Mutating a minibinder against an archaeal fatty acid ligase

A lone arginine stands on a beta strand of the target, in a site otherwise rich in hydrophobic side chains. The target is the long-chain-fatty-acid--CoA ligase of Methanosarcina horonobensis, possibly just one domain of it.

Target sequence: METDAHITERARKTPQNIALEEGKNSISCSCLENGINAIASYLKDFKHCRFAILAESGIQYAKLLLAIYRSENISVPLPIEFPRFSLGQLSVKVLL

Starting 63-residue minibinder: MRKLEILGIYITKNGNVFIKPKDDDDTVVLAFLRKGKSFKNFLKWLKKEYPENYEKVIKALNQ

Predicted structure:
């Protein structure tokens, strides 16, 4: 993953450059930085938590992943097609 | 799932949902996109299996 410092620096130096693209959709470096910070502000009370991400890939997924990283937490992407997961067994799946 | 206790529900302005379940060391958080298919499927499952928890999440979504 691109380092967190590089994302912030690109938002400062080239704010209008495109940071991520998804088909016809895109997000600028400044919008990505602002989006990451907006999500991370909700996560300030969580440290070293394991975030089981049950989300479709894309720009919004990327913002979420990067915000979890910026807030000093761990992301655990899970398949969205497995509805039989158990909350108690999430810790077991992470270790396996 | 034998037991499910929800300790916190966090809805962000930018369309994320974080749900904190009780677990052995309270280090797990579920993360969704509010408009995502996976969250809709989670709500269907929650309504069927844990209707009291479903109502808590719906109440939080409607704040």
């Amino acid at each position: 993953m691109e380092t967190d410092a590089h994302i912030t620096e690109r938002a400062r130096k080239t704010p209008q450059n495109i940071a991520l693209e998804e088909g016809k959709n895109s997000i600028s470096c400044s919008c990505l930085e602002n989006g990451i910070n907006a999500i991370a502000s909700y996560l300030k009370d969580f440290k070293h938590c394991r975030f089981a991400i049950l989300a479709e890939s894309g720009i919004q997924y990327a913002k979420l992943l990067l915000a979890i990283y910026r807030s000093e937490n761990i992301s655990v992407p899970l398949p969205i097609e497995f509805p039989r997961f158990s909350l108690g067994q999430l810790s077991v799946k992470v270790l396996l | 799932m034998r037991k499910l206790e929800i300790l916190g529900i966090y809805i962000t302005k930018n369309g994320n949902v974080f749900i904190k379940p009780k677990d052995d060391d309270d280090t797990v958080v579920l993360a969704f996109l509010r408009k995502g298919k996976s969250f809709k499927n989670f709500l269907k499952w929650l309504k069927k299996e844990y209707p009291e928890n479903y109502e808590k999440v719906i109440k939080a979504l409607n704040q």

All structures and binding outcomes here were computed, not measured. The binder's third strand initially paired with the target backbone from that arginine, R50, to L54, while its first two strands covered target I39, Y42, L43 and F46. Each mutant was made from the best design so far, called the parent.

The first mutant was V28I/N41E. Binder V28 grazed target R50 and L90, and N41, in the first helix, had no stable contact. The mutant came out far behind in the prediction. It yielded no reliable pose, so neither mutation could be blamed individually.

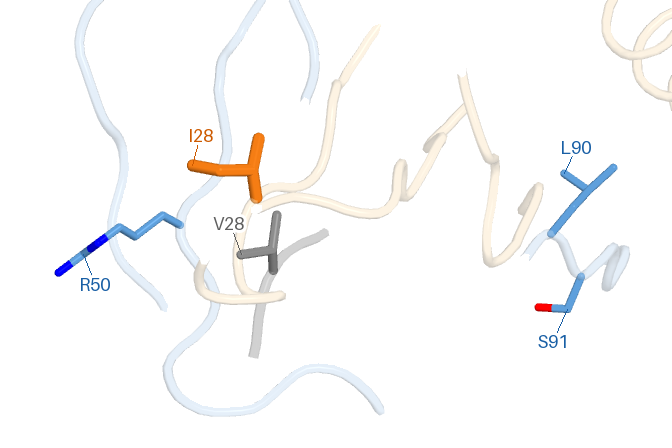
V28I near target R50, L90 and S91, with the old side chain gray, the new one orange and target residues blue. Throughout, dashed lines are the polar contacts of just the one model drawn; the description keeps to bonds found in a majority of the models.

L4F/K20P/F42Y changed binder L4 and F42, which had no consistent partners, and K20, which brushed target F46. Predicted binding was greatly reduced, and the pose was uncertain. Proline lacks a backbone NH and may have disturbed the second strand, though it was not tested alone.

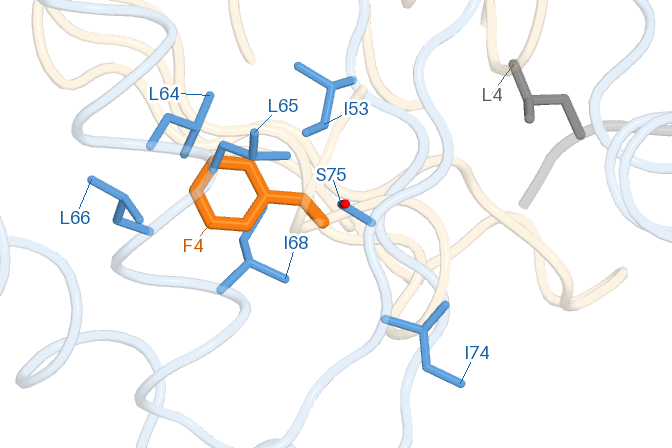
L4F, overlaid on the parent's pose, near target I53, L64, L65 and I68.

T27M replaced a third-strand threonine that made both a backbone pairing and a further hydrogen bond with target R50. Predicted affinity was much lower. Methionine kept only the pairing, and binder F18 lost target I39. The threonine hydroxyl was probably useful beside the arginine.

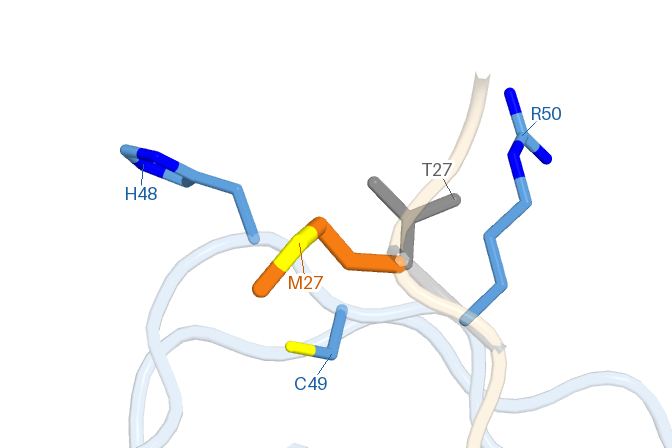
T27M beside target H48, C49 and R50.

D25I removed a binder loop aspartate that formed a salt bridge with target R50. The mutation was predicted to destabilize the complex severely, and no dependable pose emerged. Isoleucine cannot pair with a charge, which likely mattered in this parent.

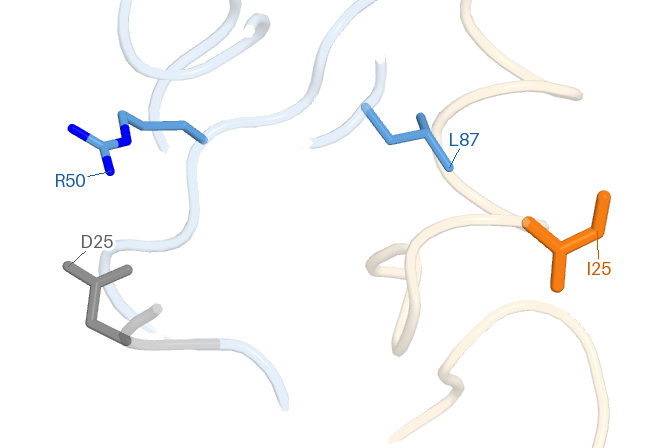
D25I, overlaid on the parent's pose, near target R50 and L87.

N16E/D25Q/V29L altered the same aspartate along with binder N16, which lay against target I39, and V29, which rested on target F46 and F51 within the strand pairing. This mutant fell far behind in the prediction and could not be placed with confidence. Losing the charge at 25 was again a plausible cause, but one of several.

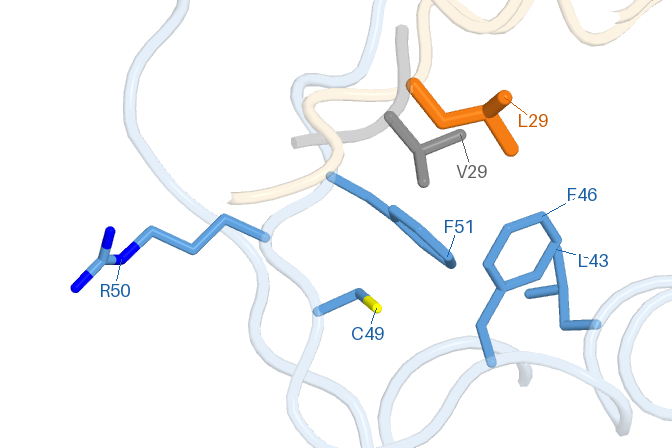
V29L among target L43, F46, C49, R50 and F51.

P21V/V29I paired another substitution at binder V29 with one at P21, a second-strand residue with no lasting target contact. Predicted binding was improved, and this became the parent. I29 kept its backbone bonds and added target C49, while binder V21, M1 and L4 reached the target's E81–F82 loop. The pose shifted, costing the D25 salt bridge, T27's backbone-to-backbone bond and F18's contact with target I39. Both new residues are beta-branched and suit strands, so either may have helped.

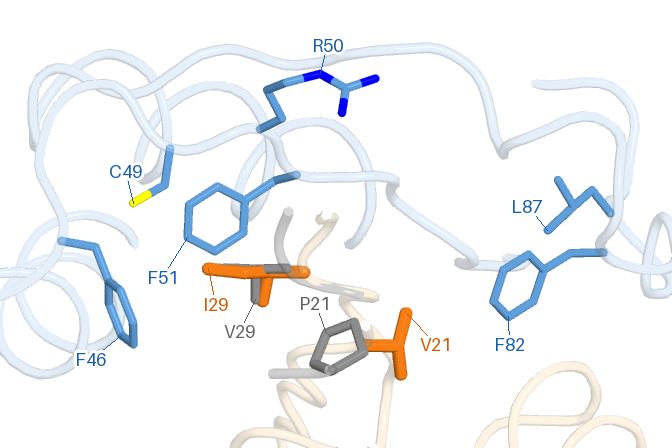
V29I and P21V with target F46, C49, F51 and F82.

In F18Y/D26L/F32Y, the binder residues replaced were F18, nestled against target L43, F51 and L64; D26, now the salt-bridge partner of target R50; and F32, lying on target L54. Predicted affinity was far lower. Y18 touched target I39 and L64 but lost L43 and F51, L26 traded the salt bridge for packing, and Y32 only skimmed the surface. A hydroxyl in a hydrophobic patch and the missing charge could both have hurt.

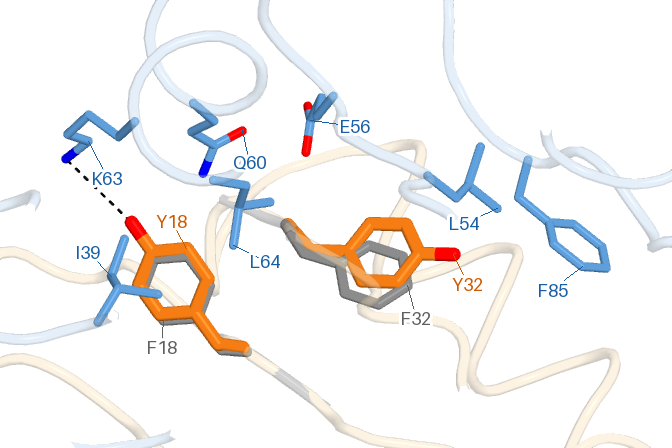
F18Y and F32Y near target I39, L54, Q60 and L64, with the parent overlaid on the new pose.

N16F/A31G changed binder N16, by now only lightly touching target I39 and L64, and A31, backbone-bonded to target A52 and L54. The prediction put it far behind. F16 packed against target I39, Q60 and L64, G31 kept the pairing, and binder M1 lost target E81. These contacts hardly explain the drop, although glycine may have loosened the strand.

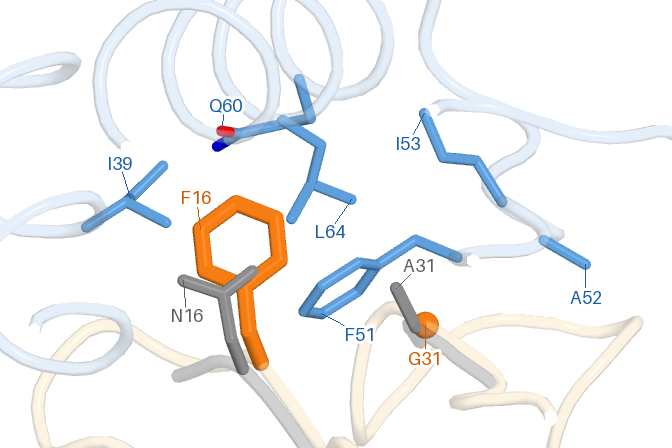
A31G and N16F near target I39, A52, I53, Q60 and L64.

N14I/A31Q/F32L revisited binder A31 and F32, both at target L54, and added N14, a loop residue grazing target A38, I39 and Y42. Predicted binding was sharply reduced, with no trustworthy pose. Glutamine might have crowded the strand pairing, but its effect was not isolated.

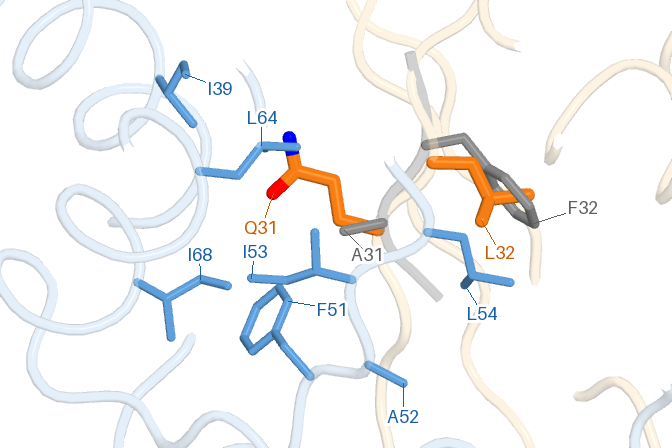
A31Q and F32L, overlaid on the parent's pose, near target F51, A52, I53 and L54.

I29F/S38G replaced binder I29, seated on target F46, C49 and F51, and S38, a helix residue hydrogen-bonded to target E56 and S86. Predicted binding was essentially unchanged, so the parent stayed. F29 kept the same partners, whereas G38 lost the hydrogen bonds. In a shifted pose, new contacts from binder K37 and N41 to target I80 may have compensated.

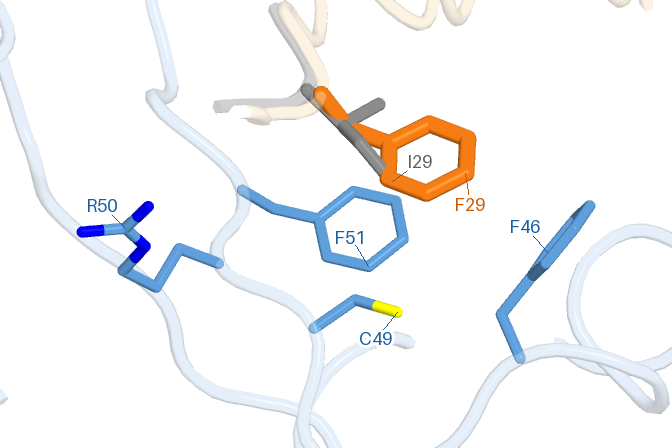
I29F against target F46, C49, R50 and F51.

D23E lengthened a binder aspartate that lay against the like-charged target E81. It came out level in the prediction and was not kept. E23 still touched E81, and the swap left the charge as it was, which may explain the tie.

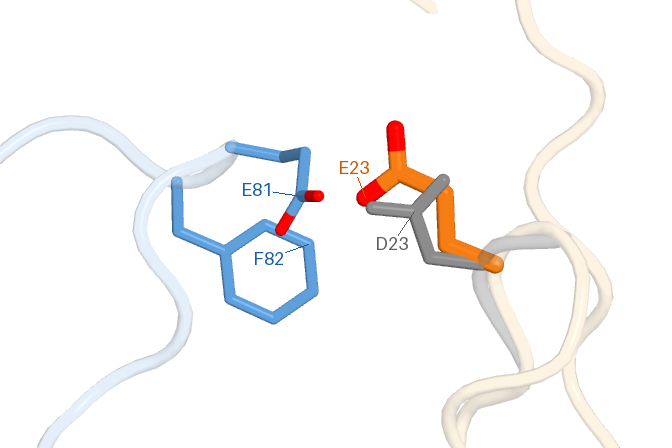
D23E beside target E81 and F82.

V28I was then tried alone, at a binder valine that now contacted target R50, F51 and P79. Predicted affinity was higher, making this the parent. I28 packed on target R50, A52, V76 and P79, its extra carbon probably filling the space better. The same mutation had been in the first mutant, with another parent and a companion mutation, so a poor combination need not rule out its parts.

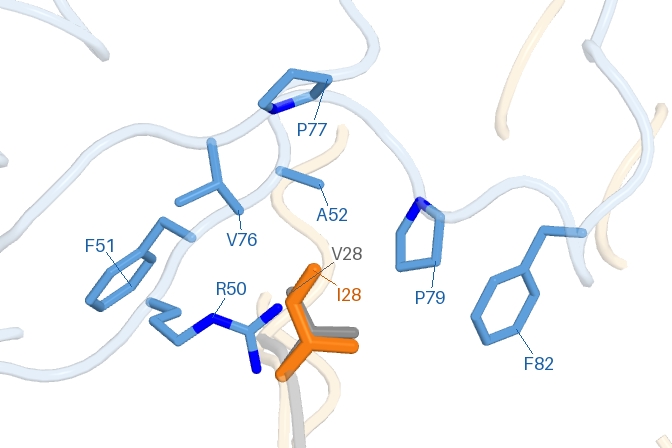
V28I among target R50, A52, V76 and P79.

D23E/N41E/E49D involved binder D23 and E49, neither then in steady contact, and N41, which touched target F85 and hydrogen-bonded to S86. Predicted affinity stayed about the same, and the parent was retained. E41 bonded to both the side chain and backbone of target S86, but E23 sat near the negative target E81 and binder L30 lost target L54. Gains and losses may have cancelled.

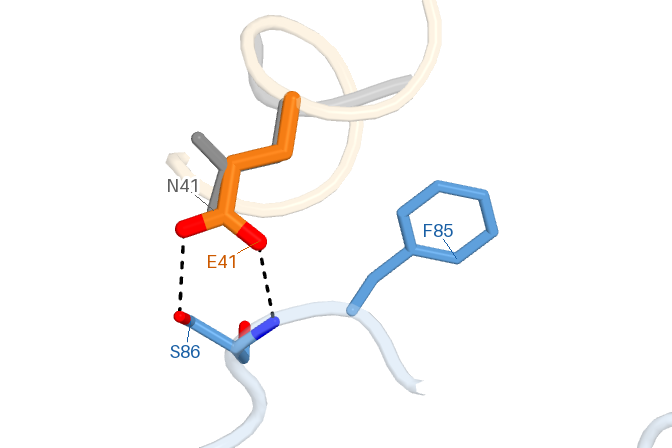
N41E beside target F85 and S86.

F32Y/F42M changed two binder phenylalanines, F32 on target L54 and F42 on target F85. The pair was predicted to destabilize the complex. Both replacements kept their partners, though binder L30 again lost target L54. The contacts say little about why; phenylalanine may simply fit one or both places better.

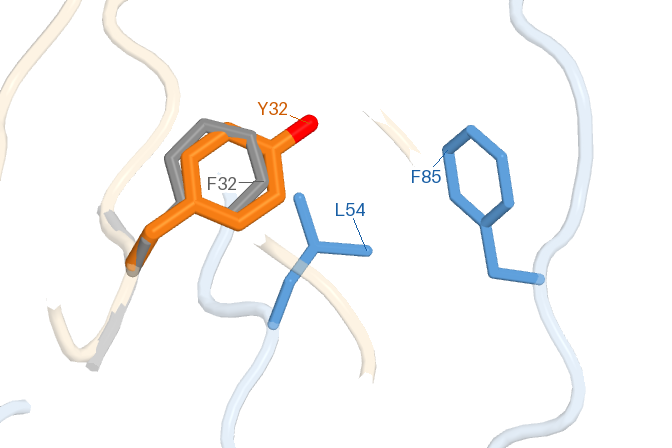
F32Y with target L54 and F85.

Y10I/V21L/N41E combined mutations at binder Y10, which rested on target F46; V21, by then barely reaching target F82; and N41, at target F85 and S86. It came out ahead in the prediction and became the parent. I10 contacted both target Y42 and F46, L21 and I28 packed on target F82, and E41 bonded to target S86. Since those E41 bonds had also appeared in a mutant that merely tied, the hydrophobic changes seem the likelier source, though none was isolated.

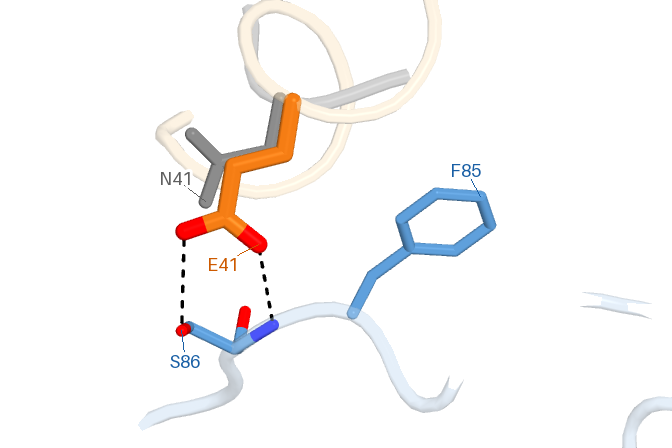
N41E next to target F85 and S86.

K13W/F18V/S38K replaced binder K13, which made a backbone hydrogen bond to target Y42; F18, set among target I39, L43, F51 and L64; and S38, bonded to target L54 and E56. Predicted binding was drastically reduced, and no convincing pose remained. Valine may have left the hydrophobic patch underfilled, but the other mutations could also be responsible.

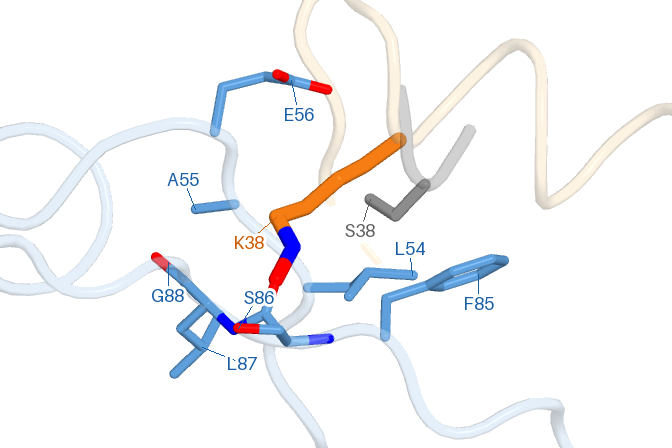
S38K near target L54, A55, E56 and S86.

T12F/I29W/S38Y enlarged binder T12, which lay on target Y42; I29, on target F46, C49 and F51; and S38, at target L54 and E56. Predicted affinity was much lower. F12 and W29 kept their partners and Y38 spread over target L54 to E56 and S86 to G88, but binder I10 and K13 lost target Y42, and I28 lost target F82. The added bulk may have pushed neighboring residues out of place.

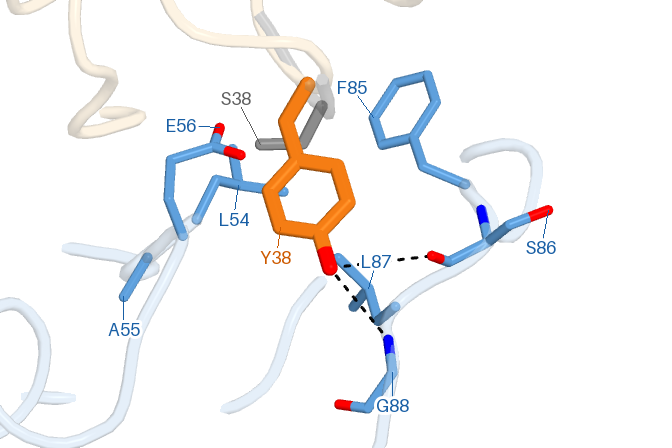
S38Y near target L54, E56, S86, L87 and G88.

The best design overall was the Y10I/V21L/N41E mutant, which differed from the start by Y10I/P21L/V28I/V29I/N41E. It came out far ahead of the start in the prediction, with a confidently modelled interface.

Final sequence: MRKLEILGIIITKNGNVFIKLKDDDDTIILAFLRKGKSFKEFLKWLKKEYPENYEKVIKALNQ

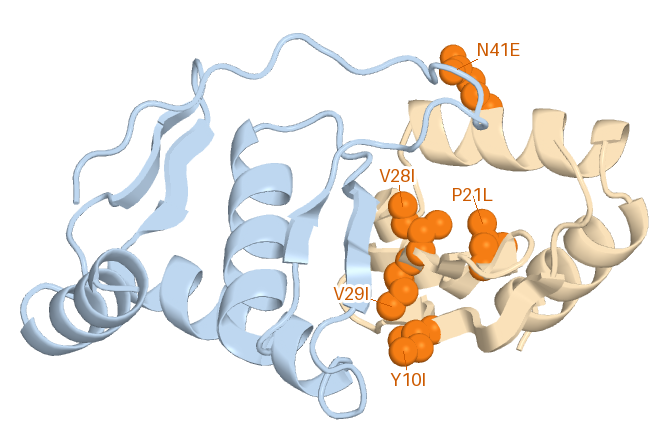
The final complex, with the target pale blue, the binder pale orange and side chains that differ from the start as orange spheres.

The predictions favored a binder strand paired with target R50, A52 and L54 through the backbones of binder positions 29 and 31, with hydrophobic side chains around it. Isoleucine at binder 28, packed on target R50, A52, P79 and F82, was the only gain traced to a single mutation. Binder 29 suited isoleucine, and tolerated phenylalanine, against target F46, C49 and F51. The best design also placed F18 on target I39, L43, F51 and L64, I10 on target Y42 and F46, and L30 and F32 on target L54. Binder L21, F42 and W45 covered the target loop bearing F82 and F85.

At the edges, the predictions favored keeping polar partners: binder T27 for target R50, S38 for target E56, and asparagine or glutamate at 41 for target S86. They argued against replacing T27, or an aspartate bridging to target R50, with a hydrophobic residue. Less certainly, because the mutations came in groups, they disfavored changing binder F18, A31 or F32, putting proline in the second strand, and adding several bulky aromatics at once.